How can a small protein hold on to a surface that combines an exposed strand edge, hydrophobic side chains and charged arginines? The strand edge offers backbone hydrogen bonds, while the side chains around it call for a match in shape and charge. This site belongs to an archaeal aspartate carbamoyltransferase regulatory chain.

Target sequence: MISSSKRDELIVSKIRNGTVIDHIPAGRALAVLRILGIRGSEGYRVALVMNVESKKIGRKDIVKIEDRVIDEKEASLITLIAPSATINIIRDYVVTEKRHLEVPKQIRGLIKCPNPQCITNNDVEAESRFITISIKPLKLKCKYCEMYITEDDVIRQIL

Starting minibinder, 83 residues: GENEPDPIIRYIDAEGRRKQRQVPRSEKAIEELVTEIVKDIIRFLLKGKDKDADYLILITVNRKEEDGQEIIRINVEMEEIKN

The predicted pose of the binder on its target:
Amino acid sequence: MISSSKRDELIVSKIRNGTVIDHIPAGRALAVLRILGIRGSEGYRVALVMNVESKKIGRKDIVKIEDRVIDEKEASLITLIAPSATINIIRDYVVTEKRHLEVPKQIRGLIKCPNPQCITNNDVEAESRFITISIKPLKLKCKYCEMYITEDDVIRQIL
Amino acid sequence: GENEPDPIIRYIDAEGRRKQRQVPRSEKAIEELVTEIVKDIIRFLLKGKDKDADYLILITVNRKEEDGQEIIRINVEMEEIKN
């Protein structure tokens, strides 16, 4: 059980080094966590703040991860399921980098096409490619089999 | 030698039961299983909860060698933070 004092500390306290991912659409923190993984080390902490009010997007989740650096592949995957998210890199209690995510016009190799008949699922030489049709809601079109891919398709693949 | 015991992940599941799982000695395998366990606990804890309430979830992972075997302890705590 989280005590009131410890809860307040986690909500308002800063981390020394790590990453804060803010403005995640409510309900998607677990998918973000799956992309990043939970690494084991002594004292390693992850804090999720779920379903809180957000002026920007209505309701949001927040993920705080101590001693974690996010690479470009992870950032790109987070973009697909949480395009509103802001990635804050913390060093010595200071935000040293803030990344606003933008869905790219073309997506290569990050996700599999959900069509089992697609050439990119049947040829080891073929890389998946998608064209972004819309962002709100996310809608992708496979470049090869022309199947449409939704946000839920991407989340399901990640989870 | 090479015949060291597999690490064990120990945790309390969402129903309050003590659990443990053996995991291959691999940082990737450990990360994957820890993440799966945490995800399942959180999903269960959120089942039937008020969708309009706010939640704080603290996940702590502690890793120690005990009697020649690596023990990974996961603690997941959840609290509603809205009055």

All structures and binding effects described here are computed predictions, not laboratory measurements.

The binder's third strand pairs with the target strand around Y44 to M50, and its first helix lies against target L30, R34, G37 and I38. Each design mutates the current lead, initially the starting sequence.

## Design 1: position 60

Binder T60, in the third strand, rests against target R45. What happens with T to G at position 60?

Result: Predicted binding is about the same, and the mutation is not kept. G60 only grazes target Y44, while binder L58 gains contact with target A47. The threonine side chain appears dispensable.

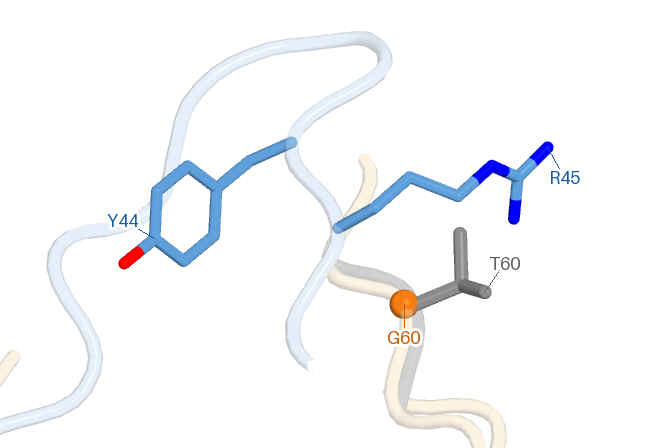
T to G at position 60 near target Y44 and R45, with the old side chain in gray, the new in orange and target residues in blue. The close-ups each come from a single predicted structure, whose polar contacts are dashed; some don't hold up in repeat predictions, and the text doesn't count them.

## Design 2: position 61

Next along the strand, binder V61 touches target G40 and pairs its backbone with target Y44. How does V to Q at position 61 fare?

Result: The modelled interaction hardly changes, so valine stays. Q61 makes backbone hydrogen bonds with target G43 and Y44, a kind of contact that needs no particular side chain, which may explain the tolerance.

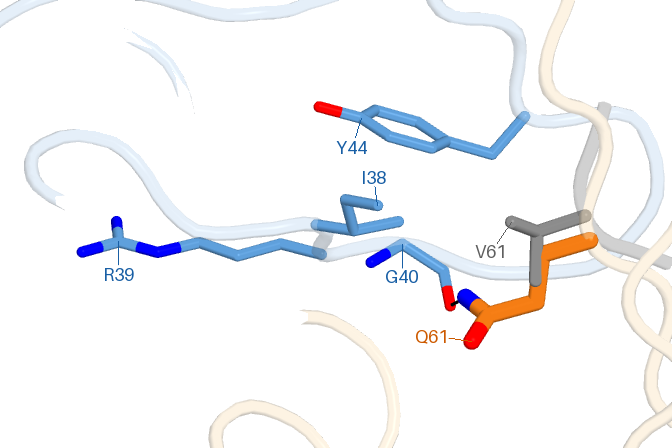
V to Q at position 61, with target I38, R39, G40 and Y44.

## Design 3: position 42

On the binder helix, I42 leans on target L30. What follows from I to W at position 42?

Result: The design is predicted to bind worse and is set aside. W42 reaches target M50 as well as L30, but binder T35 loses its hydrogen bond to the backbone of target I38. The bulky ring may nudge the helix out of place.

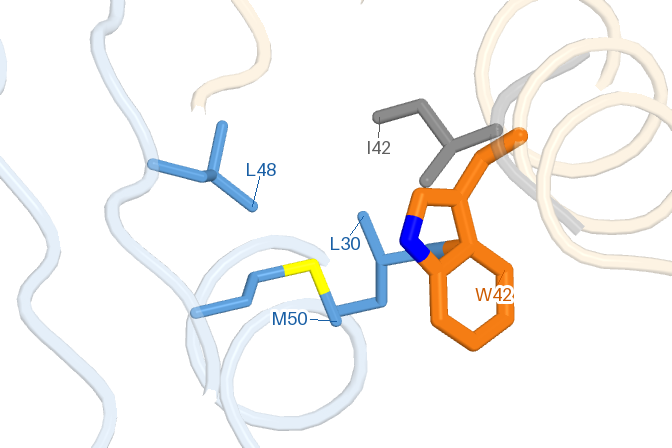
I to W at position 42, with target L30, L48 and M50.

## Design 4: position 59

Binder I59, in the third strand, sits against target I38, V46 and L48 and pairs its backbone with V46. What does I to K at position 59 do?

Result: The mutation is predicted to diminish binding greatly and is dropped. No reliable bound arrangement emerges. A likely reason is the cost of burying a charge among hydrophobic side chains.

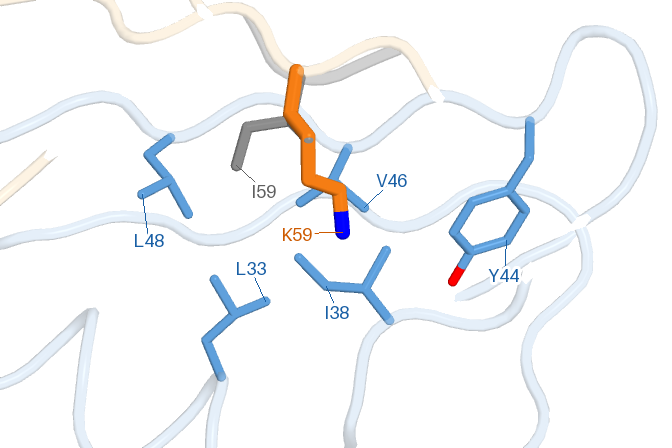
I to K at position 59, overlaid on the current lead's pose, with target L33, I38, Y44, V46 and L48.

## Design 5: position 38

V38 on the binder helix contacts the target's I38. What is the effect of adding one carbon, with V to I at position 38?

Result: This design underperforms in silico, so valine remains. The isoleucine touches the same target residue, and the contacts do not explain the decline.

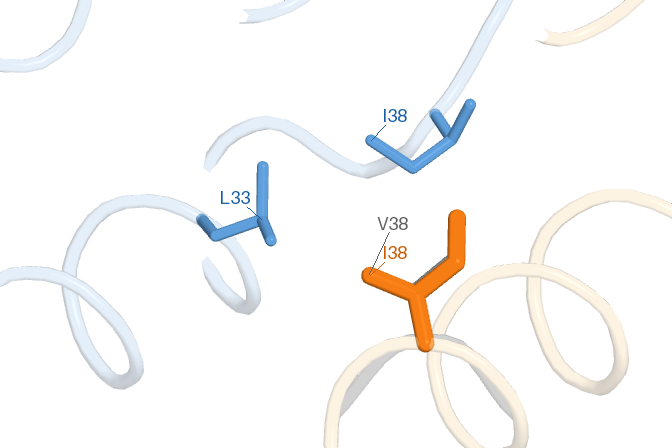
V to I at binder position 38, with target L33 and I38.

## Design 6: position 24

Binder P24 lies in a loop and has no consistent contact with the target. How does P to A at position 24 compare?

Result: Computed binding is essentially unchanged, and proline stays. Alanine also makes no lasting contact, and the rigidity of proline seems to matter little here.

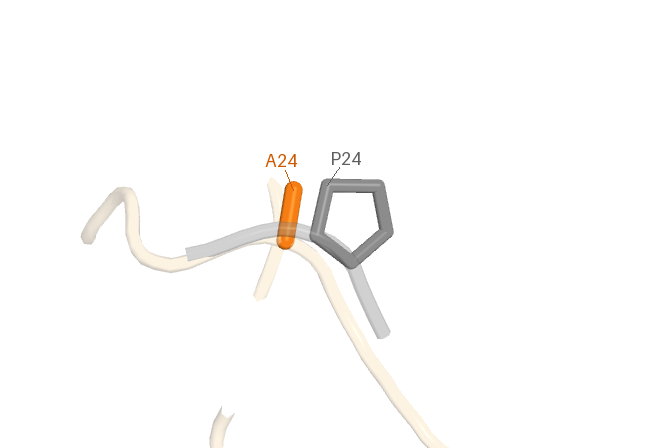
P to A at position 24, with no target residue near enough to show.

## Design 7: position 46

L46, late in the binder helix, meets target M50. What comes of L to R at position 46?

Result: The design is level with the current lead in silico and is not adopted. R46 still touches target M50, perhaps through the hydrocarbon part of its side chain. Binder D52 also gains a backbone hydrogen bond to target N51.

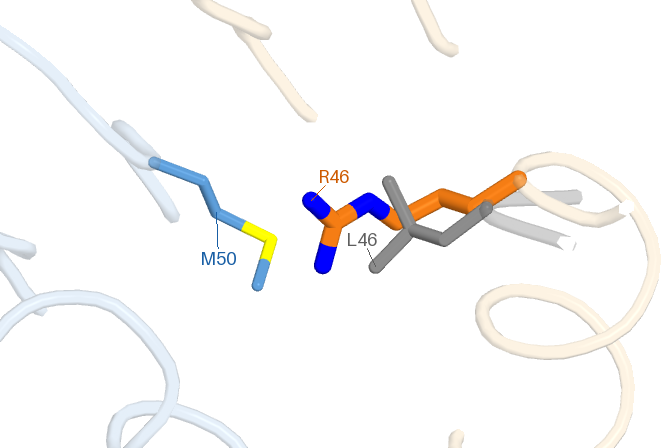
L to R at position 46, with target M50.

## Design 8: position 61

Binder V61 lies against target G40 and hydrogen-bonds to the Y44 backbone. What about a larger hydrophobic residue, V to L at position 61?

Result: The mutation is computed to be neutral and is left behind. L61 contacts target Y44 and pairs with the backbones of G43 and Y44. Since valine, glutamine and leucine fare alike, the backbone probably does most of the work here.

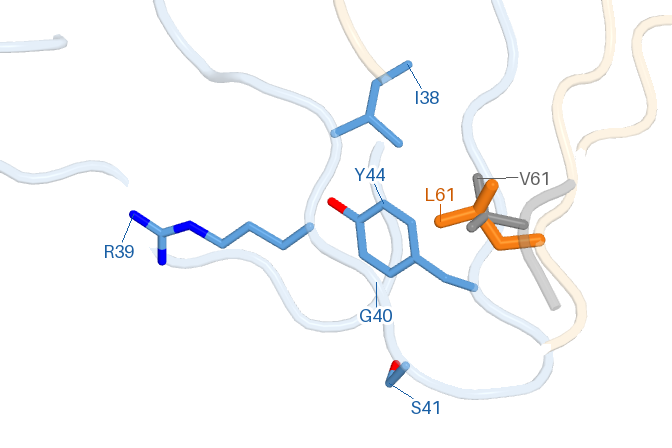
V to L at position 61, with target I38, R39, G40, S41 and Y44.

## Design 9: position 59

Binder I59 faces the hydrophobic group of target I38, V46 and L48. How does an aromatic residue fare, with I to W at position 59?

Result: The modelled interaction gets much weaker, and isoleucine stays. The binder cannot be placed on the target with confidence. Taken with the lysine design, this suggests that the spot needs a side chain both nonpolar and moderate in size.

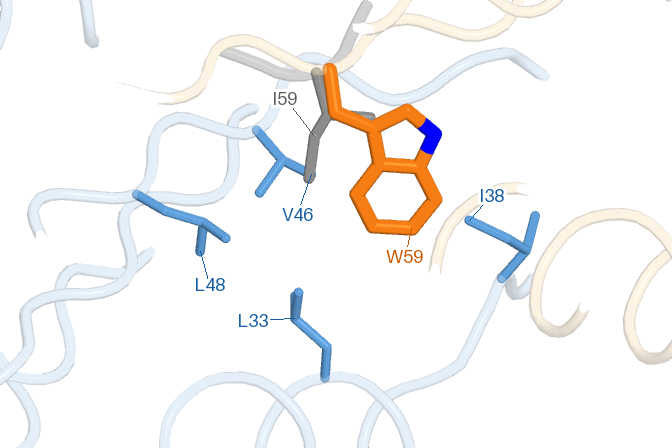
I to W at position 59, overlaid on the current lead's pose, with target L33, I38, V46 and L48.

## Design 10: position 53

In the loop before the third strand, binder A53 makes a backbone hydrogen bond to target N51. What happens with A to T at position 53?

Result: The change is computed to be unfavorable and is discarded. T53 lacks that hydrogen bond and only brushes target M50 and N51. Its branched side chain may disturb the loop's close approach.

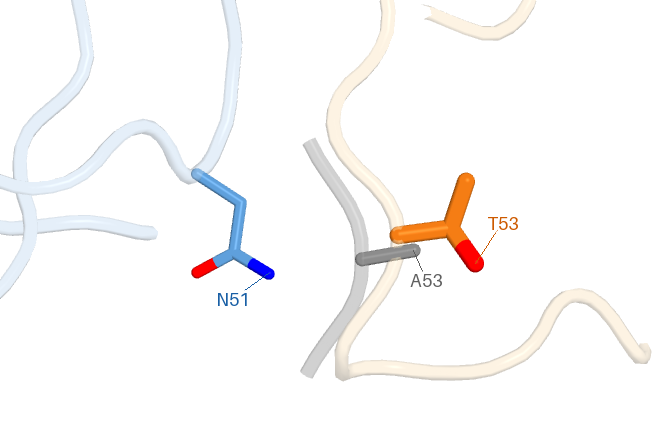
A to T at position 53, with target N51.

## Design 11: position 34

V34 on the binder helix touches target I38. What does a smaller, polar residue do, with V to S at position 34?

Result: The design is predicted to bind better and becomes the current lead. S34 still touches target I38, so the contacts offer no clear explanation. Relief of crowding is one possibility.

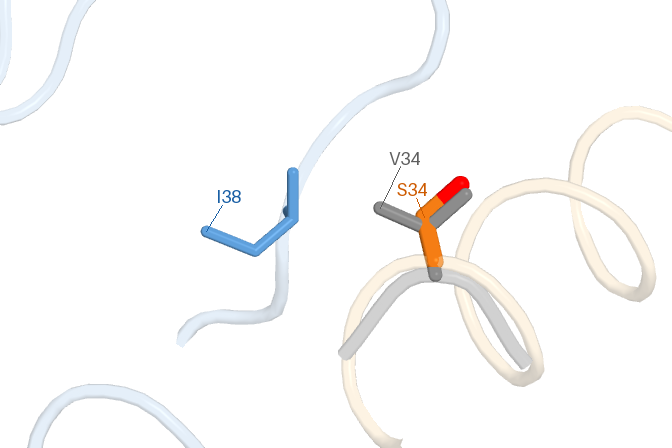
V to S at position 34, with target I38.

## Design 12: position 39

K39 on the binder helix lies near target R34, which is also positively charged. What is the effect of K to L at position 39?

Result: The mutation is predicted to boost binding greatly, and the current lead now carries S34 and L39. The leucine nestles against target L30, L33 and R34. It probably helps both by removing a repulsion and by covering hydrophobic surface, though this design cannot separate the two. Elsewhere, binder R63 gains contact with target S41, and binder R43 now brings its own positive charge near target R34.

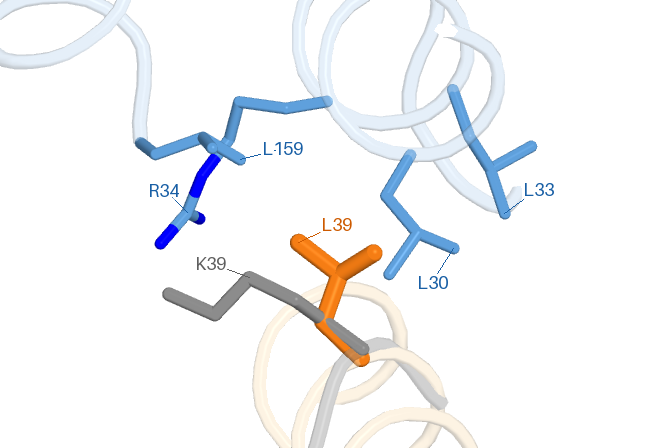
K to L at position 39, with target L30, L33, R34 and L159.

## Design 13: position 44

Binder F44 is on the same helix but makes no persistent target contact. How does F to K at position 44 fare?

Result: Predicted binding holds steady, and the mutation is not carried forward. Lysine does not engage the target either, which probably explains why so large a chemical change matters so little.

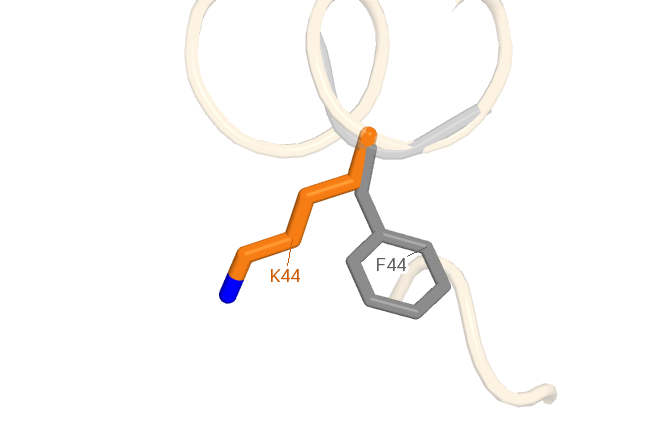
F to K at position 44, with no target residue near enough to show.

## Design 14: position 51

Binder K51, in a loop, hydrogen-bonds through its backbone to target N51. What follows from K to L at position 51?

Result: The modelled interaction is about as strong as before, so lysine stays. L51 keeps the backbone bond, while binder L56 loses contact with target L10. Unlike at position 39, the leucine finds no new packing, which may be why it adds nothing.

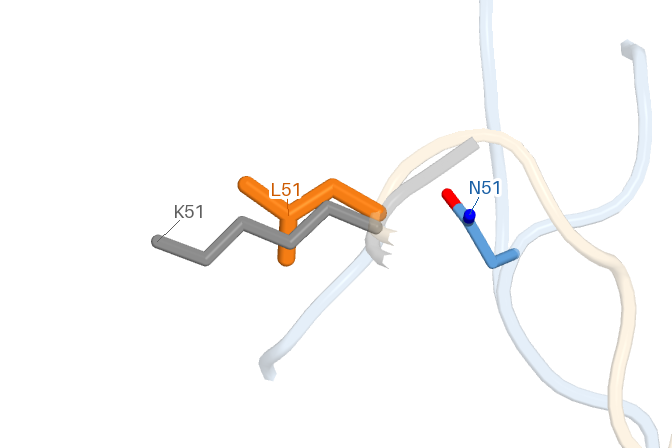
K to L at binder position 51, with target N51.

## Design 15: position 83

N83, at the binder's C terminus, makes only glancing contact with target R59. What does N to Q at position 83 do?

Result: The design performs much like the current lead in silico and does not replace it. Q83 skims target E53 and R59, apparently too lightly to matter.

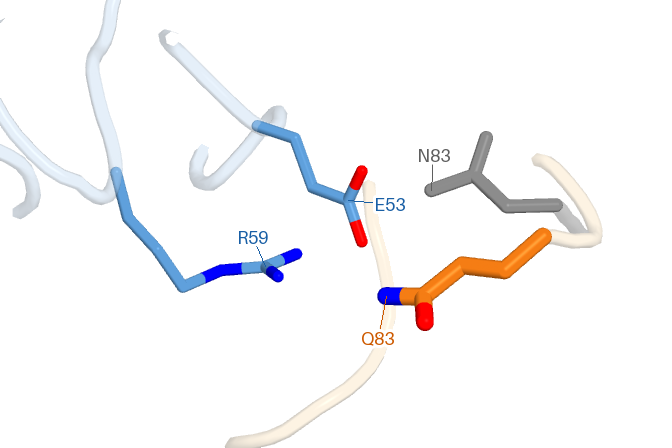
N to Q at position 83, with target E53 and R59.

## What the predictions favor

The best design of the series combines V to S at position 34 with K to L at position 39. It is predicted to bind far better than the start, and its interface is modelled with confidence.

Final sequence: GENEPDPIIRYIDAEGRRKQRQVPRSEKAIEELSTEIVLDIIRFLLKGKDKDADYLILITVNRKEEDGQEIIRINVEMEEIKN

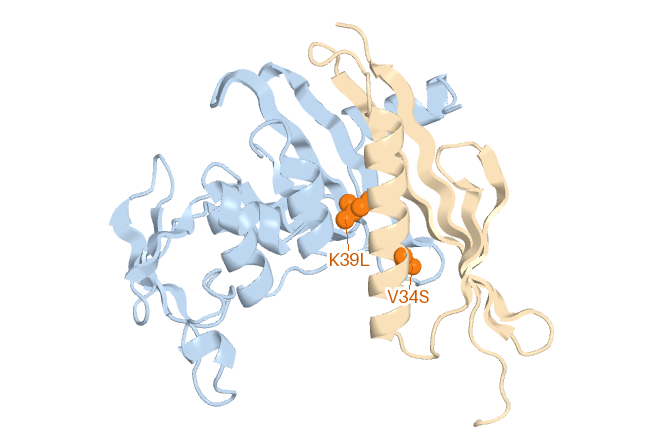
The final complex, with the target in pale blue, the binder in pale orange and the side chains that differ from the start as orange spheres.

The predictions favor a binder strand whose backbone, at positions 55, 57, 59 and 61, pairs with the target between G43 and M50. Position 59 appears to need a medium-sized hydrophobic side chain such as isoleucine, whereas 60 and 61 tolerate the replacements tried. Alanine suits the loop at 53. Salt bridges from binder D54 to target R59 and from binder E79 to target R7 also appear in the final model, though no design tests them.

On the binder helix, the predictions favor leucine at 39 against target L30, L33 and R34, with modest side chains around it: serine at 34, valine at 38 and isoleucine at 42. The changes tried at 24, 44, 46, 51 and 83 make little computed difference. The choices to avoid, by these predictions, are lysine or tryptophan at 59, lysine at 39, threonine at 53 and added bulk at 38 or 42.